The target was the DUF7831 domain-containing protein: MNNRKKSKILIFNGFWTEKDVLNFPRGLFVYGDNDAQFGKGGQAIIRDLSNTIGLSTKKYPTHDKNSYYTDKEYEQNIVKINKGIQNIITKSKKYDYVVLPRDGFGTGLSKLPEKAPKTFKYLCEQIEILKQNL

The starting antibody Fv, numbered sequentially along each chain, was: VH: EVQLVQSGAEVKKPGESLKISCKGSGYTFTSHAIGWVRQMPGKGLEWMGIININSGRTRYSPSFQGQVTISADKSITTAYLQWSSLKASDTAMYYCAREDESRGIYMDHWGQGTLVTVSS VL: DIVMTQTPLSSPVTLGQPASISCRSSQSLGDDDADKDFYWLQQRPGQPPRLLIYEGSKRFSGVPDRFSGSGAGTDFTLKISRVEAEDVGVYYCMQKYQITRTFGGGTKVEIK

Backbone model:
């Protein structure tokens, strides 16, 4: 087992700011996003910086019912999550580290545990696989 | 001081093209969004759409989708509203407004308006 | 789209007296923080609109404390505790609960 490379993954404690991202240009920060890729709420406050990438966990940055993923759309949700994970892997090749939020994805504004518990479980599993493979 | 300065009034004929502008100053232009609002003579406000300046992504009200184009030029801190073929029904006052998504404050600053008159 | 219905359409008020403007949304603006996506704007005669109240009750910078917003669910109210001459104009409610913003039809405040 001596030939395994060191993990690329870093876990950020607390809430990040744009300054945190600017101070760590060799890290790719992964933030919870929406399908419309609008707004700077929550983790997405850093969206405008170049060493960031979104992982979509809701449809829109708004609060109406149509903004959220639900498990009625489970198959569509997992396709989006898989694409988001692949996009992270691809972009991460340009960086030394991939920085993930300690609180994970989908638990804040996206309300995945409440609104899409099956989707949330799948997301958590895919994030663990990502951590193991980077 | 945050300012949004719009281009001057326009008098046009039906079928002509038009591009009006909204220049932002006193803040980091690329960190905010710009929305456009129509006010027809004697009427209320109608949201037309919005552009995220940094990404160039746009969203339109269904009533305006395909009717206008919203764009921006980051290098001169300017957003645009554009028609390819004006109609008499486009006669209105047009406002731009800024969105500060980081602080959750929408339409916190407004341009002075651009009056567009379309008549034969 | 969410329809925002304002009442009254016109509110003539004696100087120094209170004014109250209502706005009703065609659907609830959320179960948790209904006011979070609710705004009030003022448009004085011949001027662009300006932000008065954001998130249902928060006064924007430079807005006098005689303006207050309240409400939840579908019913929202703007109050002016003592109307001044400079308060003449049209007041609009707005929702951003959906991605397509919509405004109320406006309420004209004028001095008797």

Every structure and every effect on binding described here was computed, not measured.

The first variant, VL D37S in CDR-L1, was a likely setback for predicted binding. The aspartate had rested against the target's H63 and hydrogen bonded to it. Serine is shorter and uncharged, so it may have been a poorer partner for the histidine ring, but the variant could not be placed on the target reliably enough to tell. The starting Fv remained the working design.

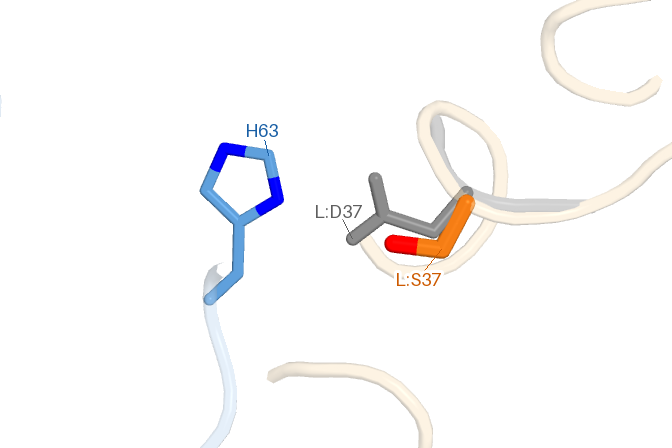
VL D37S near target H63, with the variant laid onto the earlier pose, the old side chain in gray, the new one in orange and the target in blue. The close-ups each come from a single predicted structure, whose polar contacts are dashed; the text follows the consensus of the predictions, so the two can differ.

Introduced into CDR-H3, VH E101I was a step back for modelled binding. The glutamate had lain against target G39 and K40, where an acid could complement the lysine's positive charge. Branched, nonpolar isoleucine offers neither charge nor side-chain hydrogen bonds, a plausible cost, although its own contacts were uncertain. It was dropped.

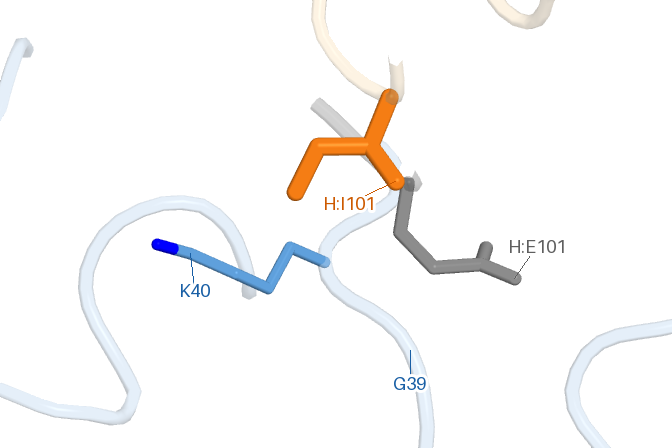
VH E101I beside target G39 and K40.

The computed affinity of the VL Y97R variant came out behind that of the working design. This CDR-L3 tyrosine had leaned on target H63 and D64 while its backbone hydrogen bonded to theirs. Arginine might seem a natural partner for D64, yet no dependable binding geometry emerged. Perhaps a flexible, charged chain supported the backbone pairing less well than a ring. The tyrosine stayed.

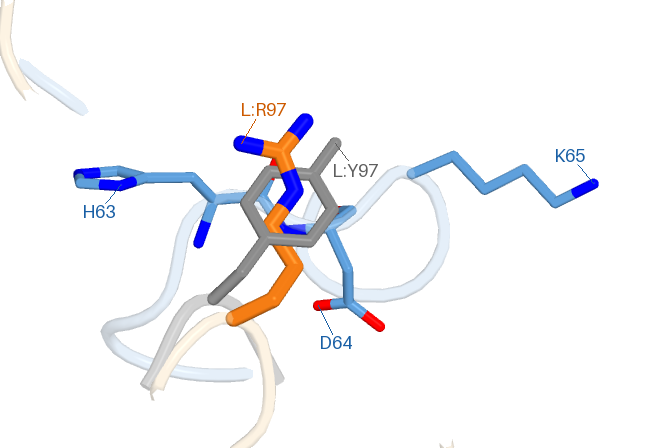
VL Y97R alongside target H63, D64 and K65.

Under the paired replacements VL K36Y and VL Y97K, predicted affinity went down. The CDR-L1 lysine had only grazed target H63, whereas VL Y97 had engaged both H63 and D64. The pair added a ring to one loop and removed one from another, but with the resulting complex uncertain, neither change could be blamed alone. Both were discarded.

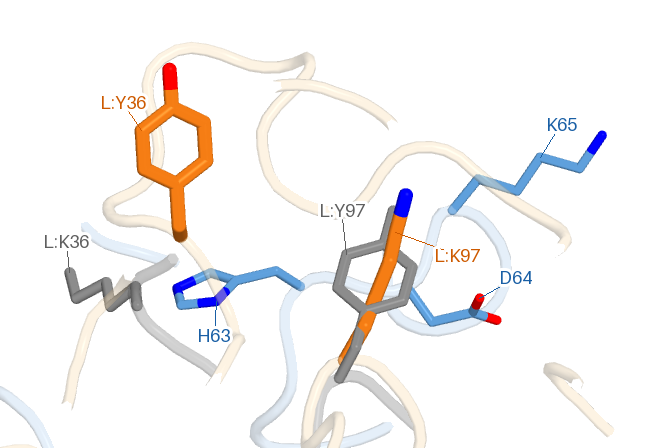
VL K36Y and VL Y97K near target H63, D64 and K65.

Once VH N52R was introduced in CDR-H2, the Fv became a far tighter binder in the model. Asparagine had simply sat against target F38. Arginine kept that contact, reached target R47 and formed a salt bridge with target D48. Its length and charge probably gained more than the nearby positive charge of R47 cost. Elsewhere, VH N54 lost its hydrogen bond to D48, and VL I99 picked up contact with target P61. This became the working design.

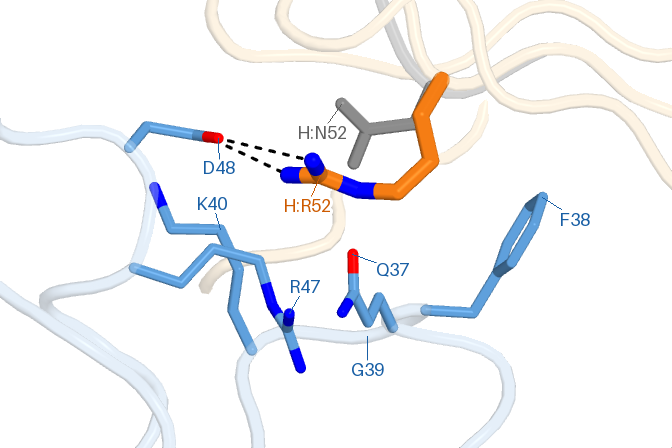
VH N52R among target F38, K40, R47 and D48.

Following VH E101Q, predicted binding was sharply reduced. In the working design, the glutamate hydrogen bonded to the backbone of target G39 and touched K40, despite lying near the target's negatively charged D48. Glutamine kept the K40 contact but lost the G39 bond, while VH N54 regained its bond to D48. The acid's interactions apparently mattered more than any repulsion from D48, and glutamate was retained.

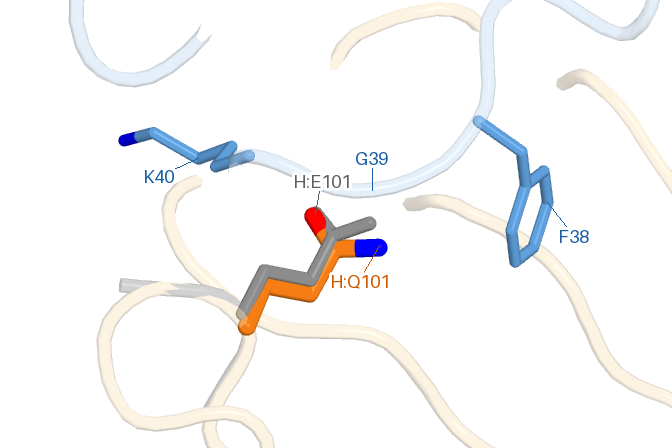
VH E101Q beside target F38, G39 and K40.

VL K96N, in CDR-L3, was likely a wash for computed binding. Lysine and asparagine both merely brushed target T62, suggesting that little depended on this side chain. A hydrogen bond from VH S102 to target K40 disappeared without an evident penalty. The working design was left as it was.

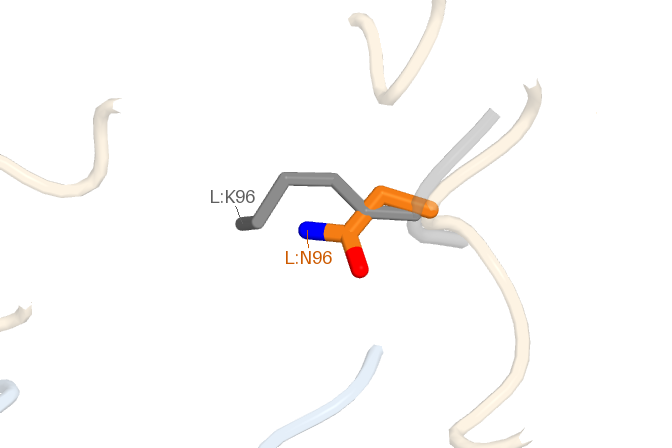
VL K96N, with no target residue close enough to be drawn.

Introduced into CDR-H3, VH E99D was an improvement for predicted binding. Neither glutamate nor aspartate made lasting contact with the target, so the contacts did not explain the gain. The shorter acid may have influenced how the loop sat. It joined VH N52R in the working design.

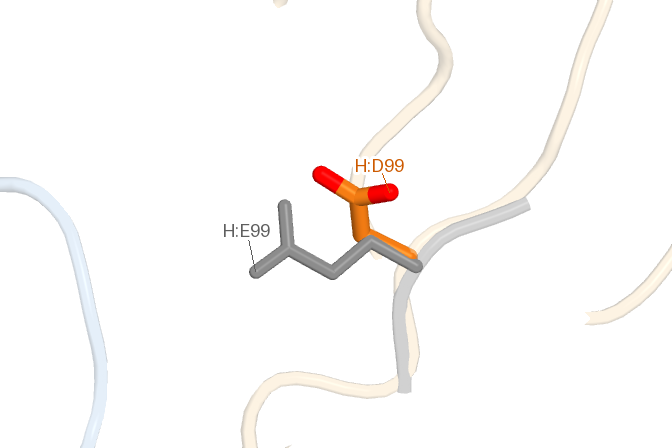
VH E99D, with no target residue near enough to appear.

With VH R52K and VL Q98S together, modelled affinity fell behind the working design's. Lysine preserved the contact with target F38 and the salt bridge to D48, but no longer lay against R47. In CDR-L3, serine touched target D64 as glutamine had. Arginine's broad, flat tip may therefore have offered something beyond charge, though the pair did not isolate that effect. The variant was set aside.

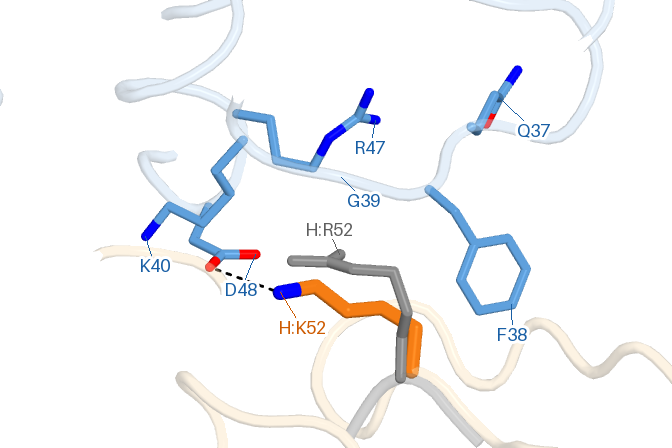
VH R52K among target F38, K40, R47 and D48.

Under VH S102I, expected affinity for the target dropped. The CDR-H3 serine had hydrogen bonded to target K40, which isoleucine only skimmed. Neighboring VH E101 also stopped nestling against target G39 and sat near the like charge of D48. Since the serine's bond had vanished harmlessly with VL K96N, disturbance of the loop by a bulkier side chain may be the better explanation. Serine was kept.

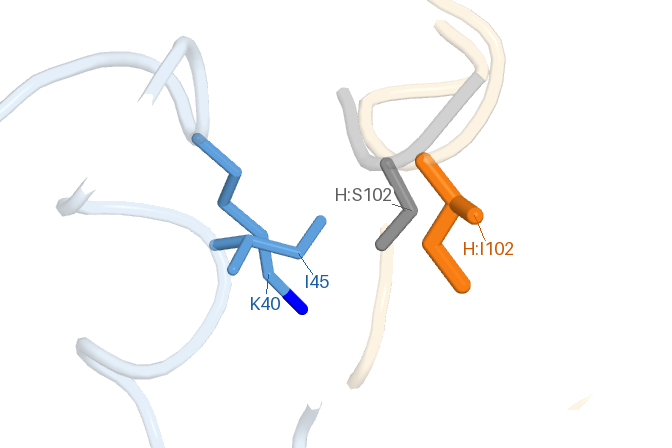
VH S102I near target K40 and I45.

Once VH I50L was made in CDR-H2, the Fv was predicted to be a weaker binder. Both isomers pressed against target F38, and VL I99 even gained contact with target T62. The contacts gave no clear reason for the decline, although isoleucine's branching may fit the aromatic ring more snugly. The working design kept isoleucine.

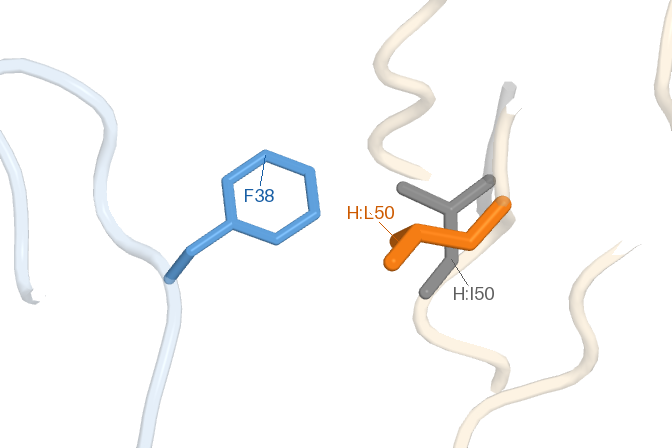
VH I50L against target F38.

Following VL Y97K, this time alone, computed binding was greatly reduced. Lysine still touched target H63 and D64 and paired with the H63 backbone. However, the backbone pairing with D64 and a further hydrogen bond to the H63 backbone were lost, while a bond to target T62 appeared. As with arginine, a flexible chain may have failed to hold the loop where the ring had held it. The replacement was rejected.

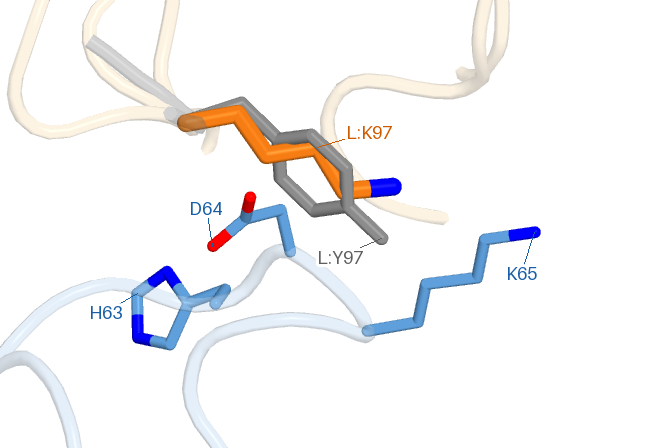
VL Y97K alongside target H63, D64 and K65.

Combining VH S102Q with VL D37Q was likely a major setback for predicted binding. VH Q102 traded the hydrogen bond to target K40 for contact with I45, and VL Q37 left target H63 for T62. VL Y97 also lost its hydrogen bonding to H63, and VH R59 came away from target Y60. New contacts, including VL D33 against H63 and a VL Y97 bond to target N66, evidently did not compensate. The longer side chains may have displaced well-matched polar pairs, but their separate effects were unknown. Neither was kept.

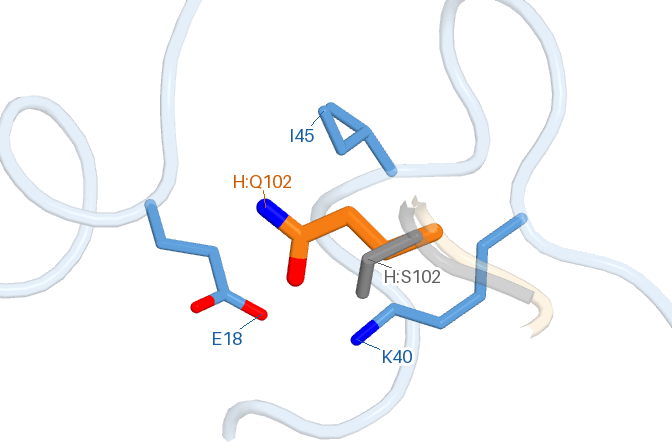
VH S102Q with target E18, K40 and I45.

Introduced together, VH I53P and VL Q98S were an improvement for modelled binding. VH position 53 had no persistent target contact before or after, and the serine maintained glutamine's contact with target D64. VH N54 recovered its hydrogen bond to target D48, while VH R52 came near the like charge of target K40. VL Y97 lost a bond to the target's H63 backbone but kept its backbone pairing, and VL I99 left target P61. Proline may have stiffened CDR-H2 in a useful shape, although neither replacement was tested alone. Both entered the working design.

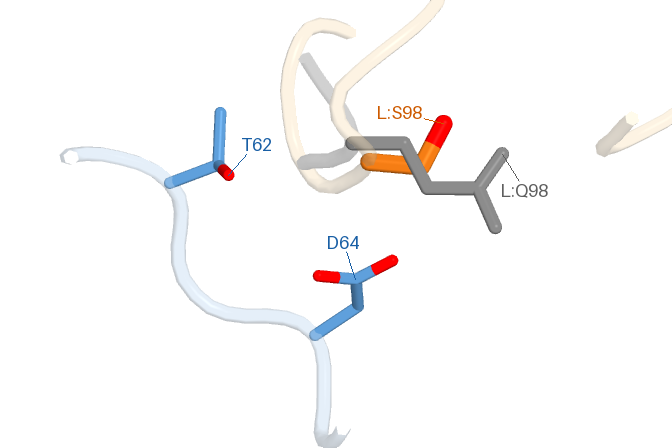
VL Q98S near target T62 and D64.

Set against that design, the predicted affinity of the VL Y97D variant came out far behind. The model found no trustworthy arrangement to succeed the tyrosine's pairing with target H63 and D64. Aspartate might have repelled D64, but positive replacements had also fared badly, making loss of the ring the likelier common cause. Tyrosine again stayed.

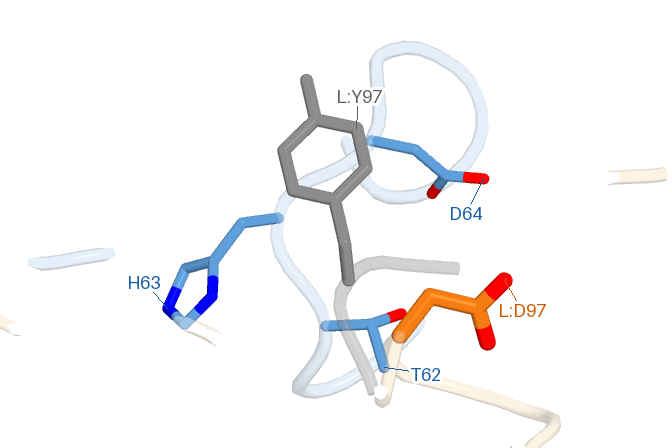
VL Y97D laid onto the earlier design's pose, beside target T62, H63 and D64.

Under VH R52H plus VL S98R, computed affinity fell steeply. Histidine touched target F38 and K40 but made no salt bridge to D48, while the new VL arginine met target Y60 and T62 instead of D64. The Fv shifted on the target: VH S55 took over from VH N54 in bonding to D48, and VH S31 reached target E18. Meanwhile, VH R57 left F38 and VH E101 lost its bond to target G39. Either the missing salt bridge or the added bulk in CDR-L3 could have driven this rearrangement. The pair was not carried forward.

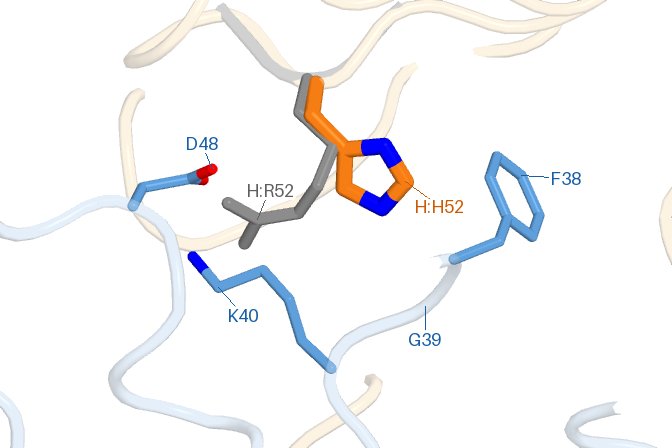
VH R52H near target F38, K40 and D48, with the old binder laid onto the new pose.

Once VH E101D was introduced, the Fv became a weaker binder by prediction. Aspartate still lay against target G39 and K40, but hydrogen bonded to the backbone of K40 instead of G39. VH S31 and VH R52 gained contacts with K40, and VL Y97 regained a bond to the target's H63 backbone, without making up the difference. Given the isoleucine and glutamine results, this position seemed to need both glutamate's charge and its reach, and it was left unchanged.

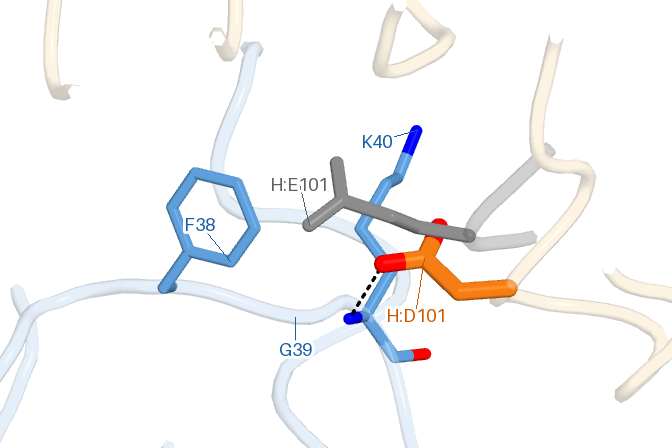
VH E101D beside target F38, G39 and K40.

The best design overall carried VH N52R, VH I53P, VH E99D and VL Q98S. Its interface was modelled with confidence, and it was predicted to bind far better than the start.

Its sequence was: VH: EVQLVQSGAEVKKPGESLKISCKGSGYTFTSHAIGWVRQMPGKGLEWMGIIRPNSGRTRYSPSFQGQVTISADKSITTAYLQWSSLKASDTAMYYCARDDESRGIYMDHWGQGTLVTVSS VL: DIVMTQTPLSSPVTLGQPASISCRSSQSLGDDDADKDFYWLQQRPGQPPRLLIYEGSKRFSGVPDRFSGSGAGTDFTLKISRVEAEDVGVYYCMQKYSITRTFGGGTKVEIK

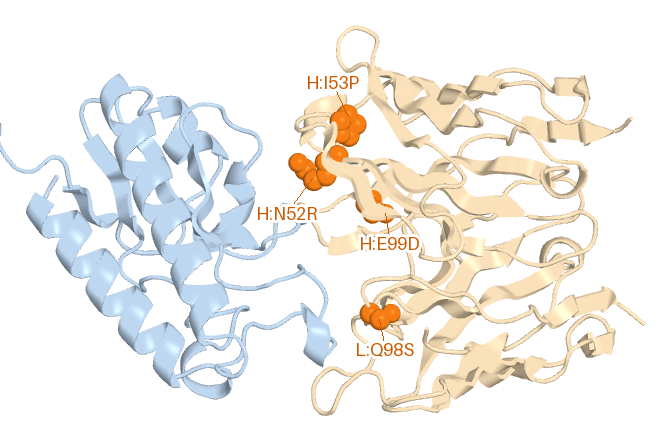
The whole final complex, with the target in pale blue, the binder in pale orange and the side chains that differ from the start as orange spheres.

The predictions favored a binder that engaged the target's Q37 to K40 stretch and D48 with VH, and its Y60 to D64 stretch with VL. In CDR-H2, that meant surrounding target F38 with VH I50, R52, R57 and R59, with isoleucine preferred to leucine at VH 50. A long, positive arginine at VH 52 reached target D48, supported by a hydrogen bond from VH N54. CDR-H3 did best with glutamate at VH 101 against target G39 and K40, and a small, polar serine at VH 102. Away from direct contact, aspartate was favored at VH 99, as was proline at VH 53 when paired with serine at VL 98.

On the VL side, the predictions favored aspartate at 37 for target H63, and tyrosine at 97 with its backbone paired to target H63 and D64, while VL I99 rested on target Y60. They argued against exchanging that tyrosine for a charged residue, shortening or neutralizing VH E101, enlarging VH S102, or using combinations that gave up VH R52. Even conservative replacements carried a predicted cost at several of these positions, suggesting that this target wants the length and shape of a side chain matched as closely as its charge.